Tuning a minibinder against glycine cleavage system H protein

The starting design is a 64-residue minibinder that lays two helices against its target, glycine cleavage system H protein. All structures and binding effects here are computed, not measured, and may be mistaken.

Target: MNFPADYKYHKEHTWAKIEGDVALVGITDYAQDRLGDVLFVELPEVGAKVTQGEKFGVVESGKVASDLYAPMSGEVIEVNEELADSPELVNQSPYEKGWMIKVKLSDPAEADNLMSNTDYEKMVEQ

Starting binder: QRRPSRAEEIRRYRRILRRLRRKIEKYLRLYRSGKNGEEARRKLEDFIRKFREVAREFEELKRF

Modelled complex:
């Protein structure tokens, strides 16, 4: 499994790629592997407020529906509309084409509450 | 947190199948229009396959 070093990781298996006061958000390679084939992704609208550790959406596979938890707080400024008809991008490219929302951060210091890739890898390997 | 009940799973499957049917209808219309027909055909086939897989699982769930 792949856990890019330049990303931050939440215990509920979302990642944040933080660049200045903006973050891209998606689910990890571990999460997509456990879900199996993703059929639908339900995401908030542009302008929605998200809060670190709280639900922002839903991902559904044939096996399970799982809540998506925001790794960082802020306002949604972009949503990946490709996932409406190509949800398999979450499985095929979880860190690139499978990104979900872009968030204008309200508190960039919240990144200190997230894990490095090595800490996240230890957590999922137990 | 808690595992879904059988009733919750039935509701989830019905919702999934309804949404897949809507995607099938969308791409059937796009295919019939002739615009981007090959891409529309591939998407249509993919959604039909997904629908059939989910429907099979739902039939298994309904058996006791």
């Amino acid at each position: 499994m792949n856990f890019p070093a330049d990303y931050k990781y939440h215990k509920e298996h979302t990642w944040a790629k933080i660049e200045g006061d903006v973050a891209l958000v998606g689910i990890t390679d571990y999460a997509q592997d456990r879900l199996g084939d993703v059929l639908f992704v339900e995401l908030p609208e542009v302008g929605a407020k998200v809060t670190q550790g709280e639900k922002f959406g839903v991902v559904e596979s044939g096996k399970v529906a799982s809540d998506l938890y925001a790794p960082m707080s802020g306002e949604v400024i972009e949503v990946n509309e490709e996932l409406a008809d190509s949800p398999e991008l979450v499985n095929q490219s979880p860190y690139e084409k499978g990104w979900m929302i872009k968030v204008k951060l309200s508190d960039p210091a919240e990144a200190d509450n997230l894990m490095s890739n090595t800490d996240y890898e230890k957590m999922v390997e137990q | 947190q808690r595992r879904p009940s059988r009733a919750e799973e039935i509701r989830r499957y019905r919702r999934i199948l309804r949404r897949l049917r809507r995607k099938i209808e969308k791409y059937l219309r796009l295919y019939r229009s002739g615009k981007n027909g090959e891409e529309a055909r591939r998407k249509l086939e993919d959604f039909i396959r997904k629908f059939r897989e989910v429907a099979r699982e739902f039939e298994e769930l309904k058996r006791f």

The binder's first helix crosses the target's Phe40, Glu42 and the stretch from Glu60 to Val64, then reaches Asp85. Its second helix meets the target's Leu39 and Asp85 to Glu88. Each mutant is compared with the reference, the best design so far. All mutations are in the binder.

What is Y27W likely to do to binding? Likely enhance it. On the first helix, tryptophan hydrogen-bonds to the target's Asp85 and rests against it, just as tyrosine does. The binder's Lys43 loses its salt bridge to Glu88, so the contacts offer no clear explanation, though the broader ring may cover Asp85 better. This mutant becomes the reference.

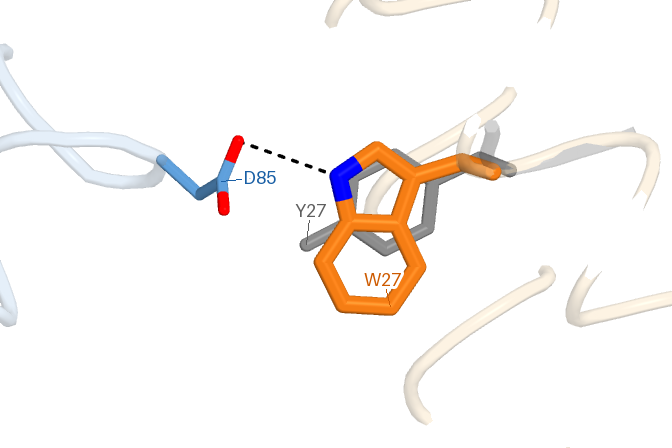
Y27W beside the target's Asp85, with the old side chain gray, the new one orange and target residues blue. Here and below, any dashes link polar atoms that lie close in one sampled model; the description keeps to bonds found in a majority of the models.

Would I16F/K26R/K43S make the binder better? Probably not; it looks far worse, with no reliable bound arrangement. In the reference, Ile16 lies against the target's Phe40 and Glu60, Lys26 pairs with Asp85, and Lys43 hydrogen-bonds to Ser86 and the Asp85 backbone. Any of these could be the costly one to disturb.

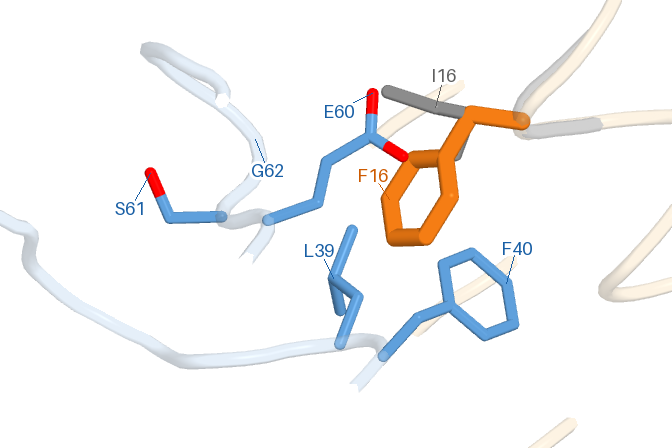
I16F laid onto the reference pose, near the target's Phe40 and Glu60.

Is F47R harmful or helpful to the complex? Very harmful, by prediction. Phe47, on the second helix, rests on the target's Asp85. Arginine instead bonds to that residue's backbone and pairs with Glu88, as Lys43 now does too. But the binder's Trp27 loses its hydrogen bond and Lys50 its salt bridge. Added charge apparently cannot replace the ring's packing.

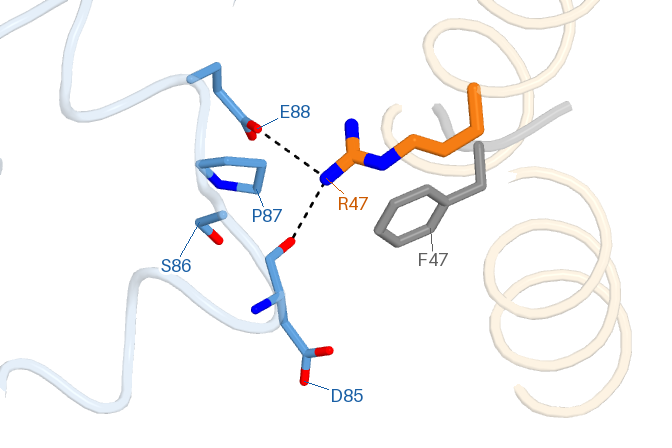
F47R with the target's Asp85 through Glu88.

What is I16F/K43L/K50E likely to do to binding? Likely diminish it greatly, and no dependable pose emerges. Besides enlarging Ile16, it removes Lys43's hydrogen-bonding group and reverses the charge of Lys50, which lies on the target's Leu39 and pairs with Glu88. Repulsion there is plausible, but the causes cannot be separated.

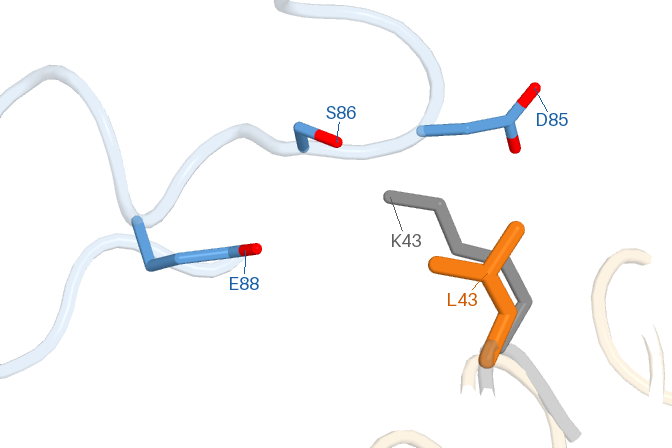
K43L laid onto the reference pose, near the target's Asp85, Ser86 and Glu88.

Would R19K make the binder better? Probably not; it looks about unchanged. Like arginine, lysine lies across the target's Phe40 and pairs with Glu42 and Glu60, although the binder's Ile16 slips off Phe40. Either long, positive side chain seems to serve. The reference keeps Arg19.

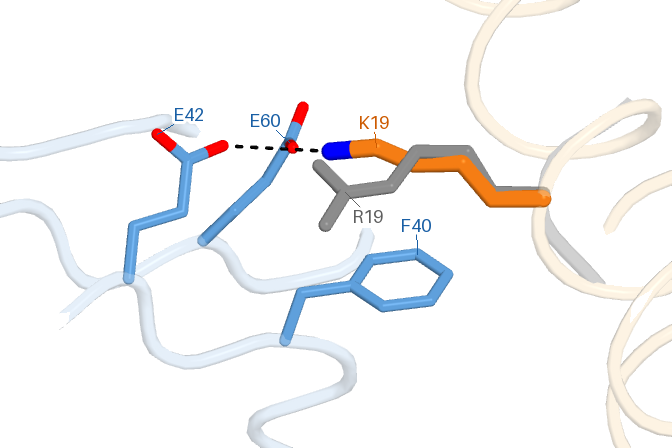
R19K with the target's Phe40, Glu42 and Glu60.

Is I16Y harmful or helpful? It is predicted to be very harmful, leaving no convincing pose. Isoleucine sits against the target's Phe40 and Glu60, where an aromatic ring may be too bulky. That would also fit both mutants carrying I16F.

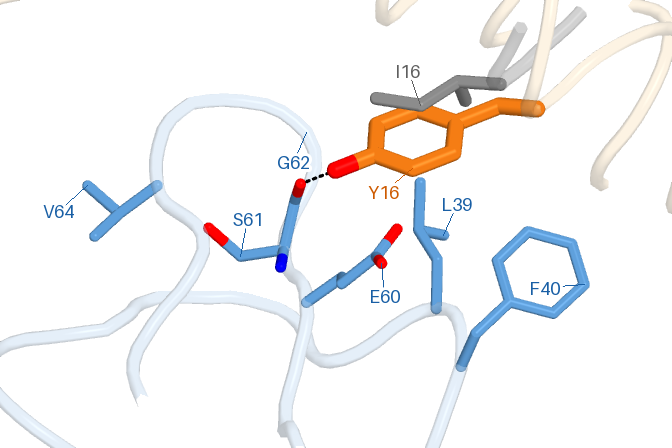
I16Y near the target's Leu39, Phe40 and Glu60.

What is L20M/K23R/E53D likely to do to binding? Likely diminish it. Met20 adds the target's Leu39 to leucine's contact with Phe40, and Asp53 escapes a close approach to the like-charged Asp37. Arg23 keeps lysine's bond to the Ala84 backbone and touches Phe40, but gives up the Asp85 salt bridge. The binder's Trp27 and Lys43 also lose their hydrogen bonds to Asp85, so a looser hold there may outweigh the gains.

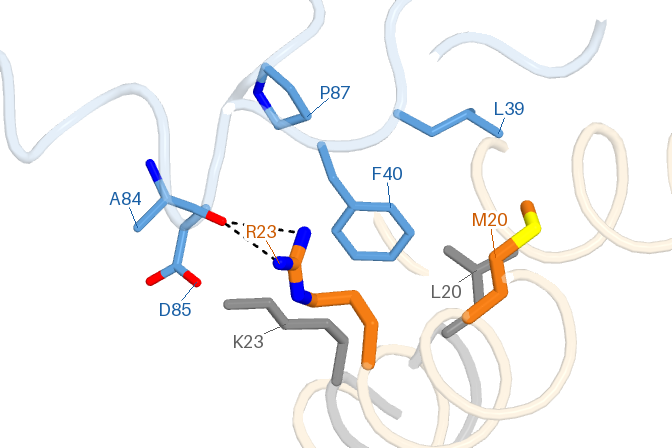
K23R and L20M with the target's Leu39, Phe40, Ala84 and Asp85.

Would R21A/W27Y/E57I make the binder better? Probably not; it looks worse. Position 21 has no lasting contact either way, and Ile57 loses only a glancing one with the target's Gly62. Tyr27 keeps the same contacts with Asp85, and a few new ones appear elsewhere. The contacts do not explain the decline, but undoing Y27W is a reasonable suspect.

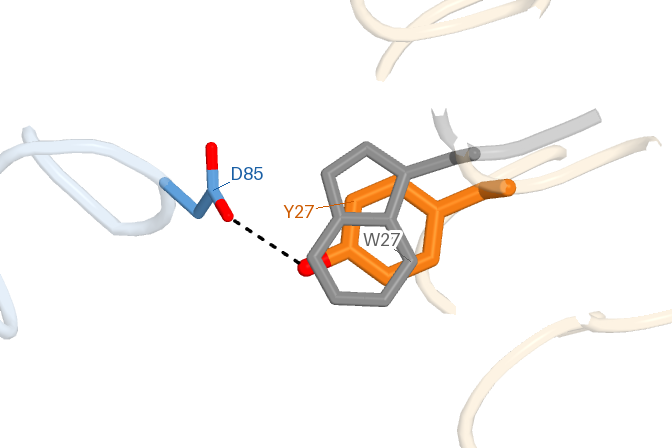
W27Y beside the target's Asp85.

Is E53R harmful or helpful? Neither; the prediction is roughly neutral. On the second helix, an unfavorable approach to the target's Asp37 becomes a salt bridge, while the binder's Ile16 loses touch with Phe40. The changes may cancel, or this pairing may count for little. Glu53 stays.

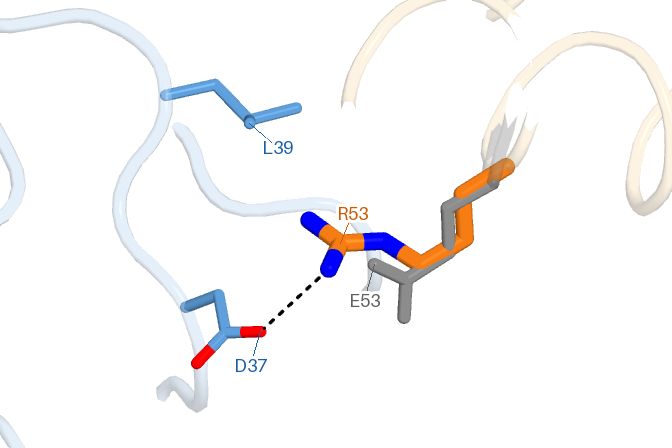
E53R with the target's Asp37 and Leu39.

What is I16Q/K43N/V54F likely to do to binding? Likely diminish it sharply, with no trustworthy pose. It puts a polar group at Ile16's packing site, shortens Lys43 and removes its charge, and adds a ring where Val54 just grazes the target's Leu39. Each could contribute.

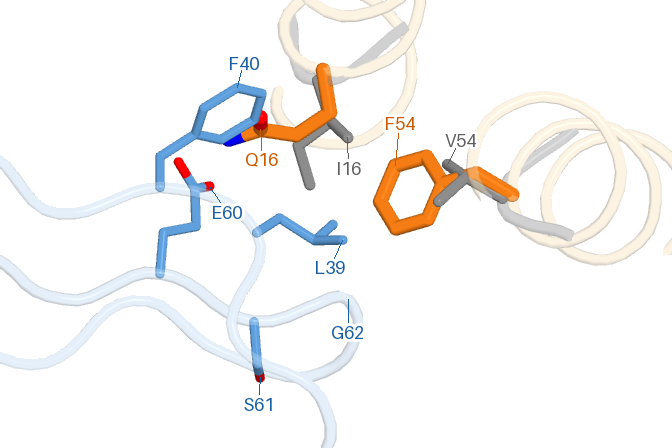
I16Q and V54F laid onto the reference pose, near the target's Leu39, Phe40 and Glu60.

Would Y13K make the binder better? Probably, yes. Tyr13, on the first helix, only brushes the target's Gly62, whereas lysine hydrogen-bonds to its backbone. The binder's Ile16 also gains contact with Leu39. A slender, flexible donor seems to suit this loop. The reference now carries Y27W/Y13K.

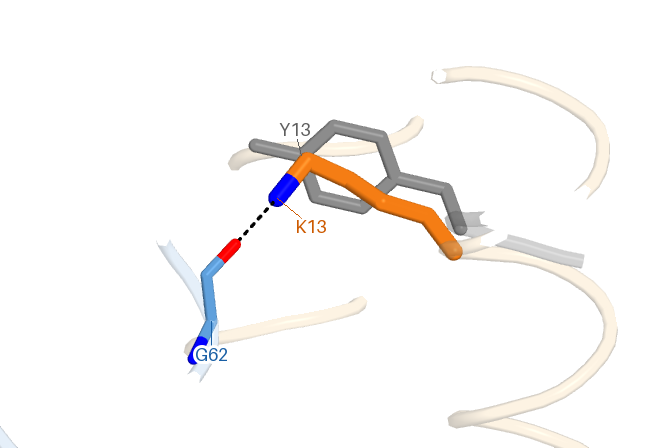
Y13K beside the target's Gly62.

Is R15K/R19E/K23R harmful or helpful? Very harmful in the model, and the binder sits differently. Position 15 trades the target's Glu60 for Glu42 and Phe40. Glu19 still touches Phe40 but loses the Glu42 salt bridge, and Arg23 leaves Ala84 and Asp85 for Glu88 and the Val38 backbone. Placing an acid near the target's glutamates may drive the shift, though that mutation is not tested alone.

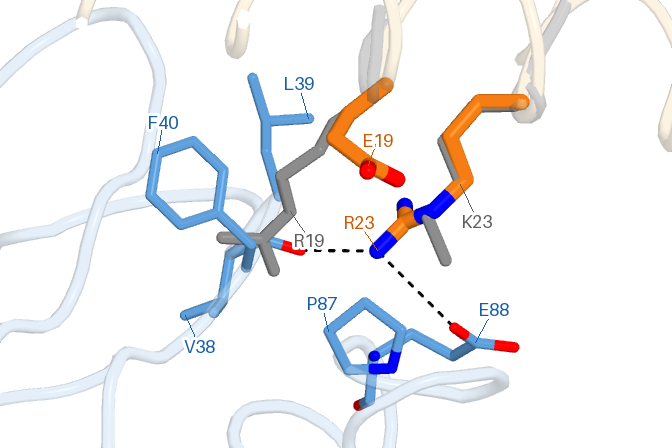
K23R and R19E, with the old binder laid onto the new pose, near the target's Val38, Phe40 and Glu88.

What is Q1L/F47L/E57L likely to do to binding? Likely diminish it. Position 1 stays clear of the target, and position 57 still only skims Gly62. Leu47 loses phenylalanine's contact with the target's Asp85, and the binder's Lys23 and Trp27 lose their bonds to it, despite new salt bridges elsewhere. Together with F47R, this suggests the ring supports the cluster around Asp85.

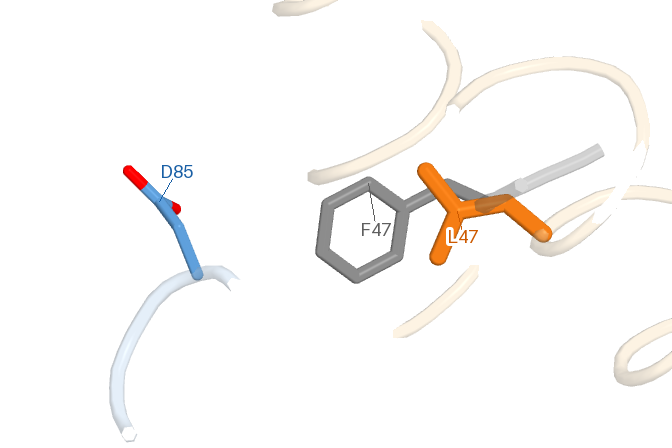
F47L beside the target's Asp85.

Would K26P make the binder better? Probably not; it looks worse. Lysine's salt bridge to the target's Asp85 disappears, as does the hydrogen bond from neighboring Trp27. Proline lacks a backbone NH and may also distort the first helix.

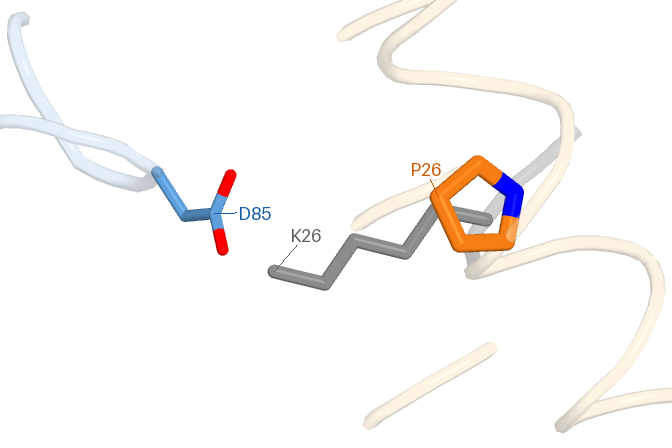
K26P beside the target's Asp85.

Is R12K/R19D/K43A harmful or helpful? The forecast is very harmful, with no credible pose. Arg12 normally pairs with the target's Glu60, bonds to the backbone from Ser61 to Lys63, and rests on Val64. Lysine offers fewer donors, Asp19 brings negative charge toward Glu42, and Ala43 cannot make lysine's side-chain bonds. Their shares of the damage are unknown.

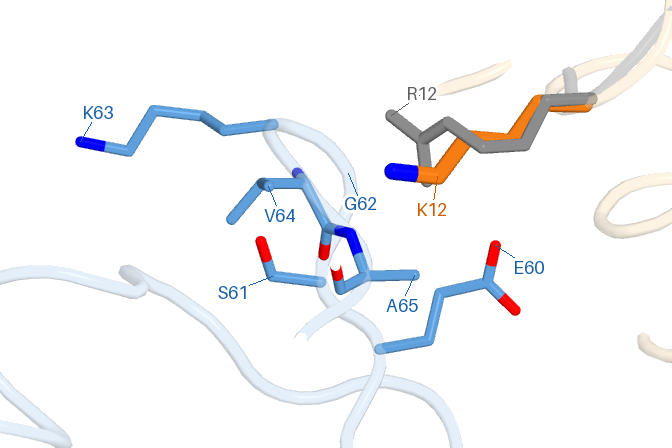
R12K laid onto the reference pose, along the target's Glu60 through Ala65.

What is R52E likely to do to binding? Likely nothing. Neither side chain makes lasting contact with the target from this spot on the second helix, which probably explains why a charge reversal is tolerated. The reference keeps Arg52.

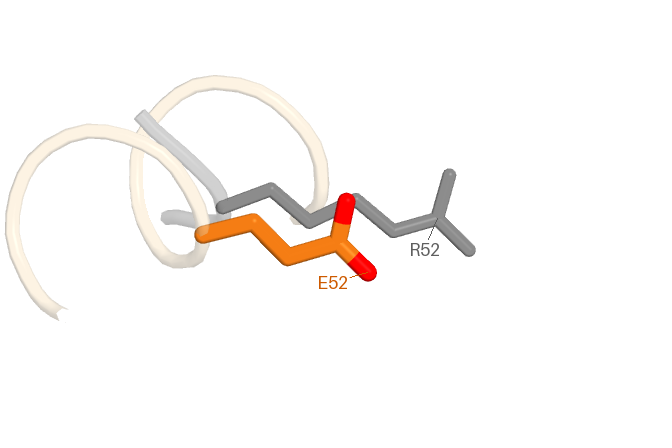
R52E, with no target residue close enough to draw.

Would K13L/K26Y/K50R make the binder better? Probably not; it looks far worse and finds no reliable pose. Leu13 cannot donate lysine's hydrogen bond to the target's Gly62, and Tyr26 cannot form a salt bridge with Asp85. Arg50 keeps the charge but changes shape beside Leu39 and Glu88. No single mutation can be blamed.

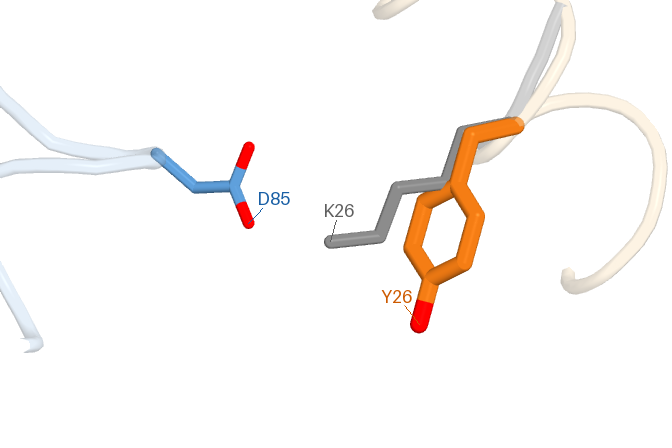
K26Y laid onto the reference pose, beside the target's Asp85.

Is R12H/R19K/E59R harmful or helpful? Helpful, according to the prediction. His12 gives up arginine's Glu60 salt bridge and some backbone bonds, but hydrogen-bonds to the backbone of the target's Ser61 and Val64 and nestles against Lys63, Val64 and Ala65. Lys19 keeps Phe40 and Glu42 and adds Glu60, while position 59 stays out of contact. The binder's Lys23 gains Phe40, and Ile16 loses Leu39. Since R19K alone was neutral earlier, histidine's fit is an appealing explanation, but an unproven one. This mutant becomes the reference.

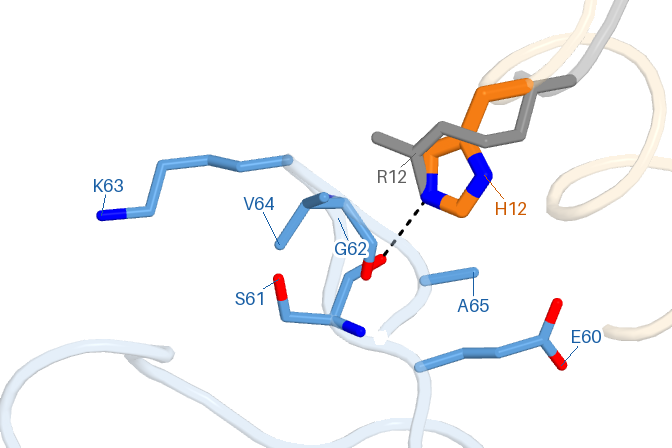
R12H along the target's Glu60 through Ala65.

The best design overall is therefore R12H/Y13K/R19K/Y27W/E59R. It is predicted to bind far better than the start, with a confidently modelled interface.

Final binder: QRRPSRAEEIRHKRRILRKLRRKIEKWLRLYRSGKNGEEARRKLEDFIRKFREVAREFRELKRF

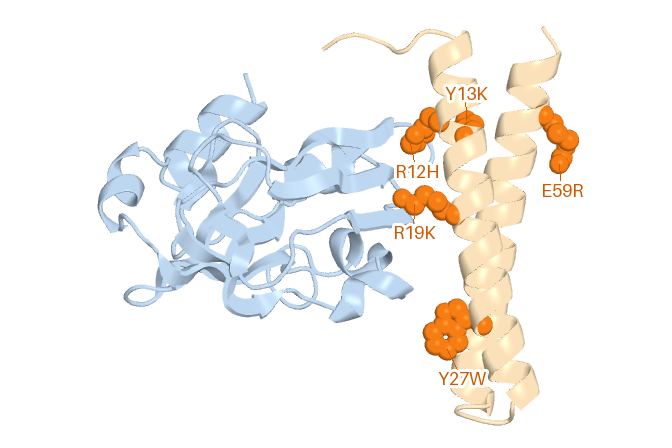
The final complex, with the target pale blue, the binder pale orange and side chains that differ from the start as orange spheres.

The predictions favor a binder that surrounds the target's Asp85 with rings and positive charges: Trp27 and Phe47 for packing, Lys23 and Lys26 for salt bridges, and Lys43 for hydrogen bonds to its backbone and to Ser86. The binder's Lys50 links the target's Leu39 and Glu88. Over the target's Phe40 they favor aliphatic Ile16 and Leu20, with positive residues at 15 and 19 facing Glu42 and Glu60. Along the target's Ser61 to Ala65, they favor hydrogen-bond donors that reach the backbone, here His12 and Lys13.

They argue against a bulky ring at binder position 16, proline at 26 and replacing Phe47. Acids at 19 or 50 and substitutions at 43 also look risky, though these appear only in combinations. An extra salt bridge brings no dependable predicted gain, especially when the hold on the target's Asp85 is lost.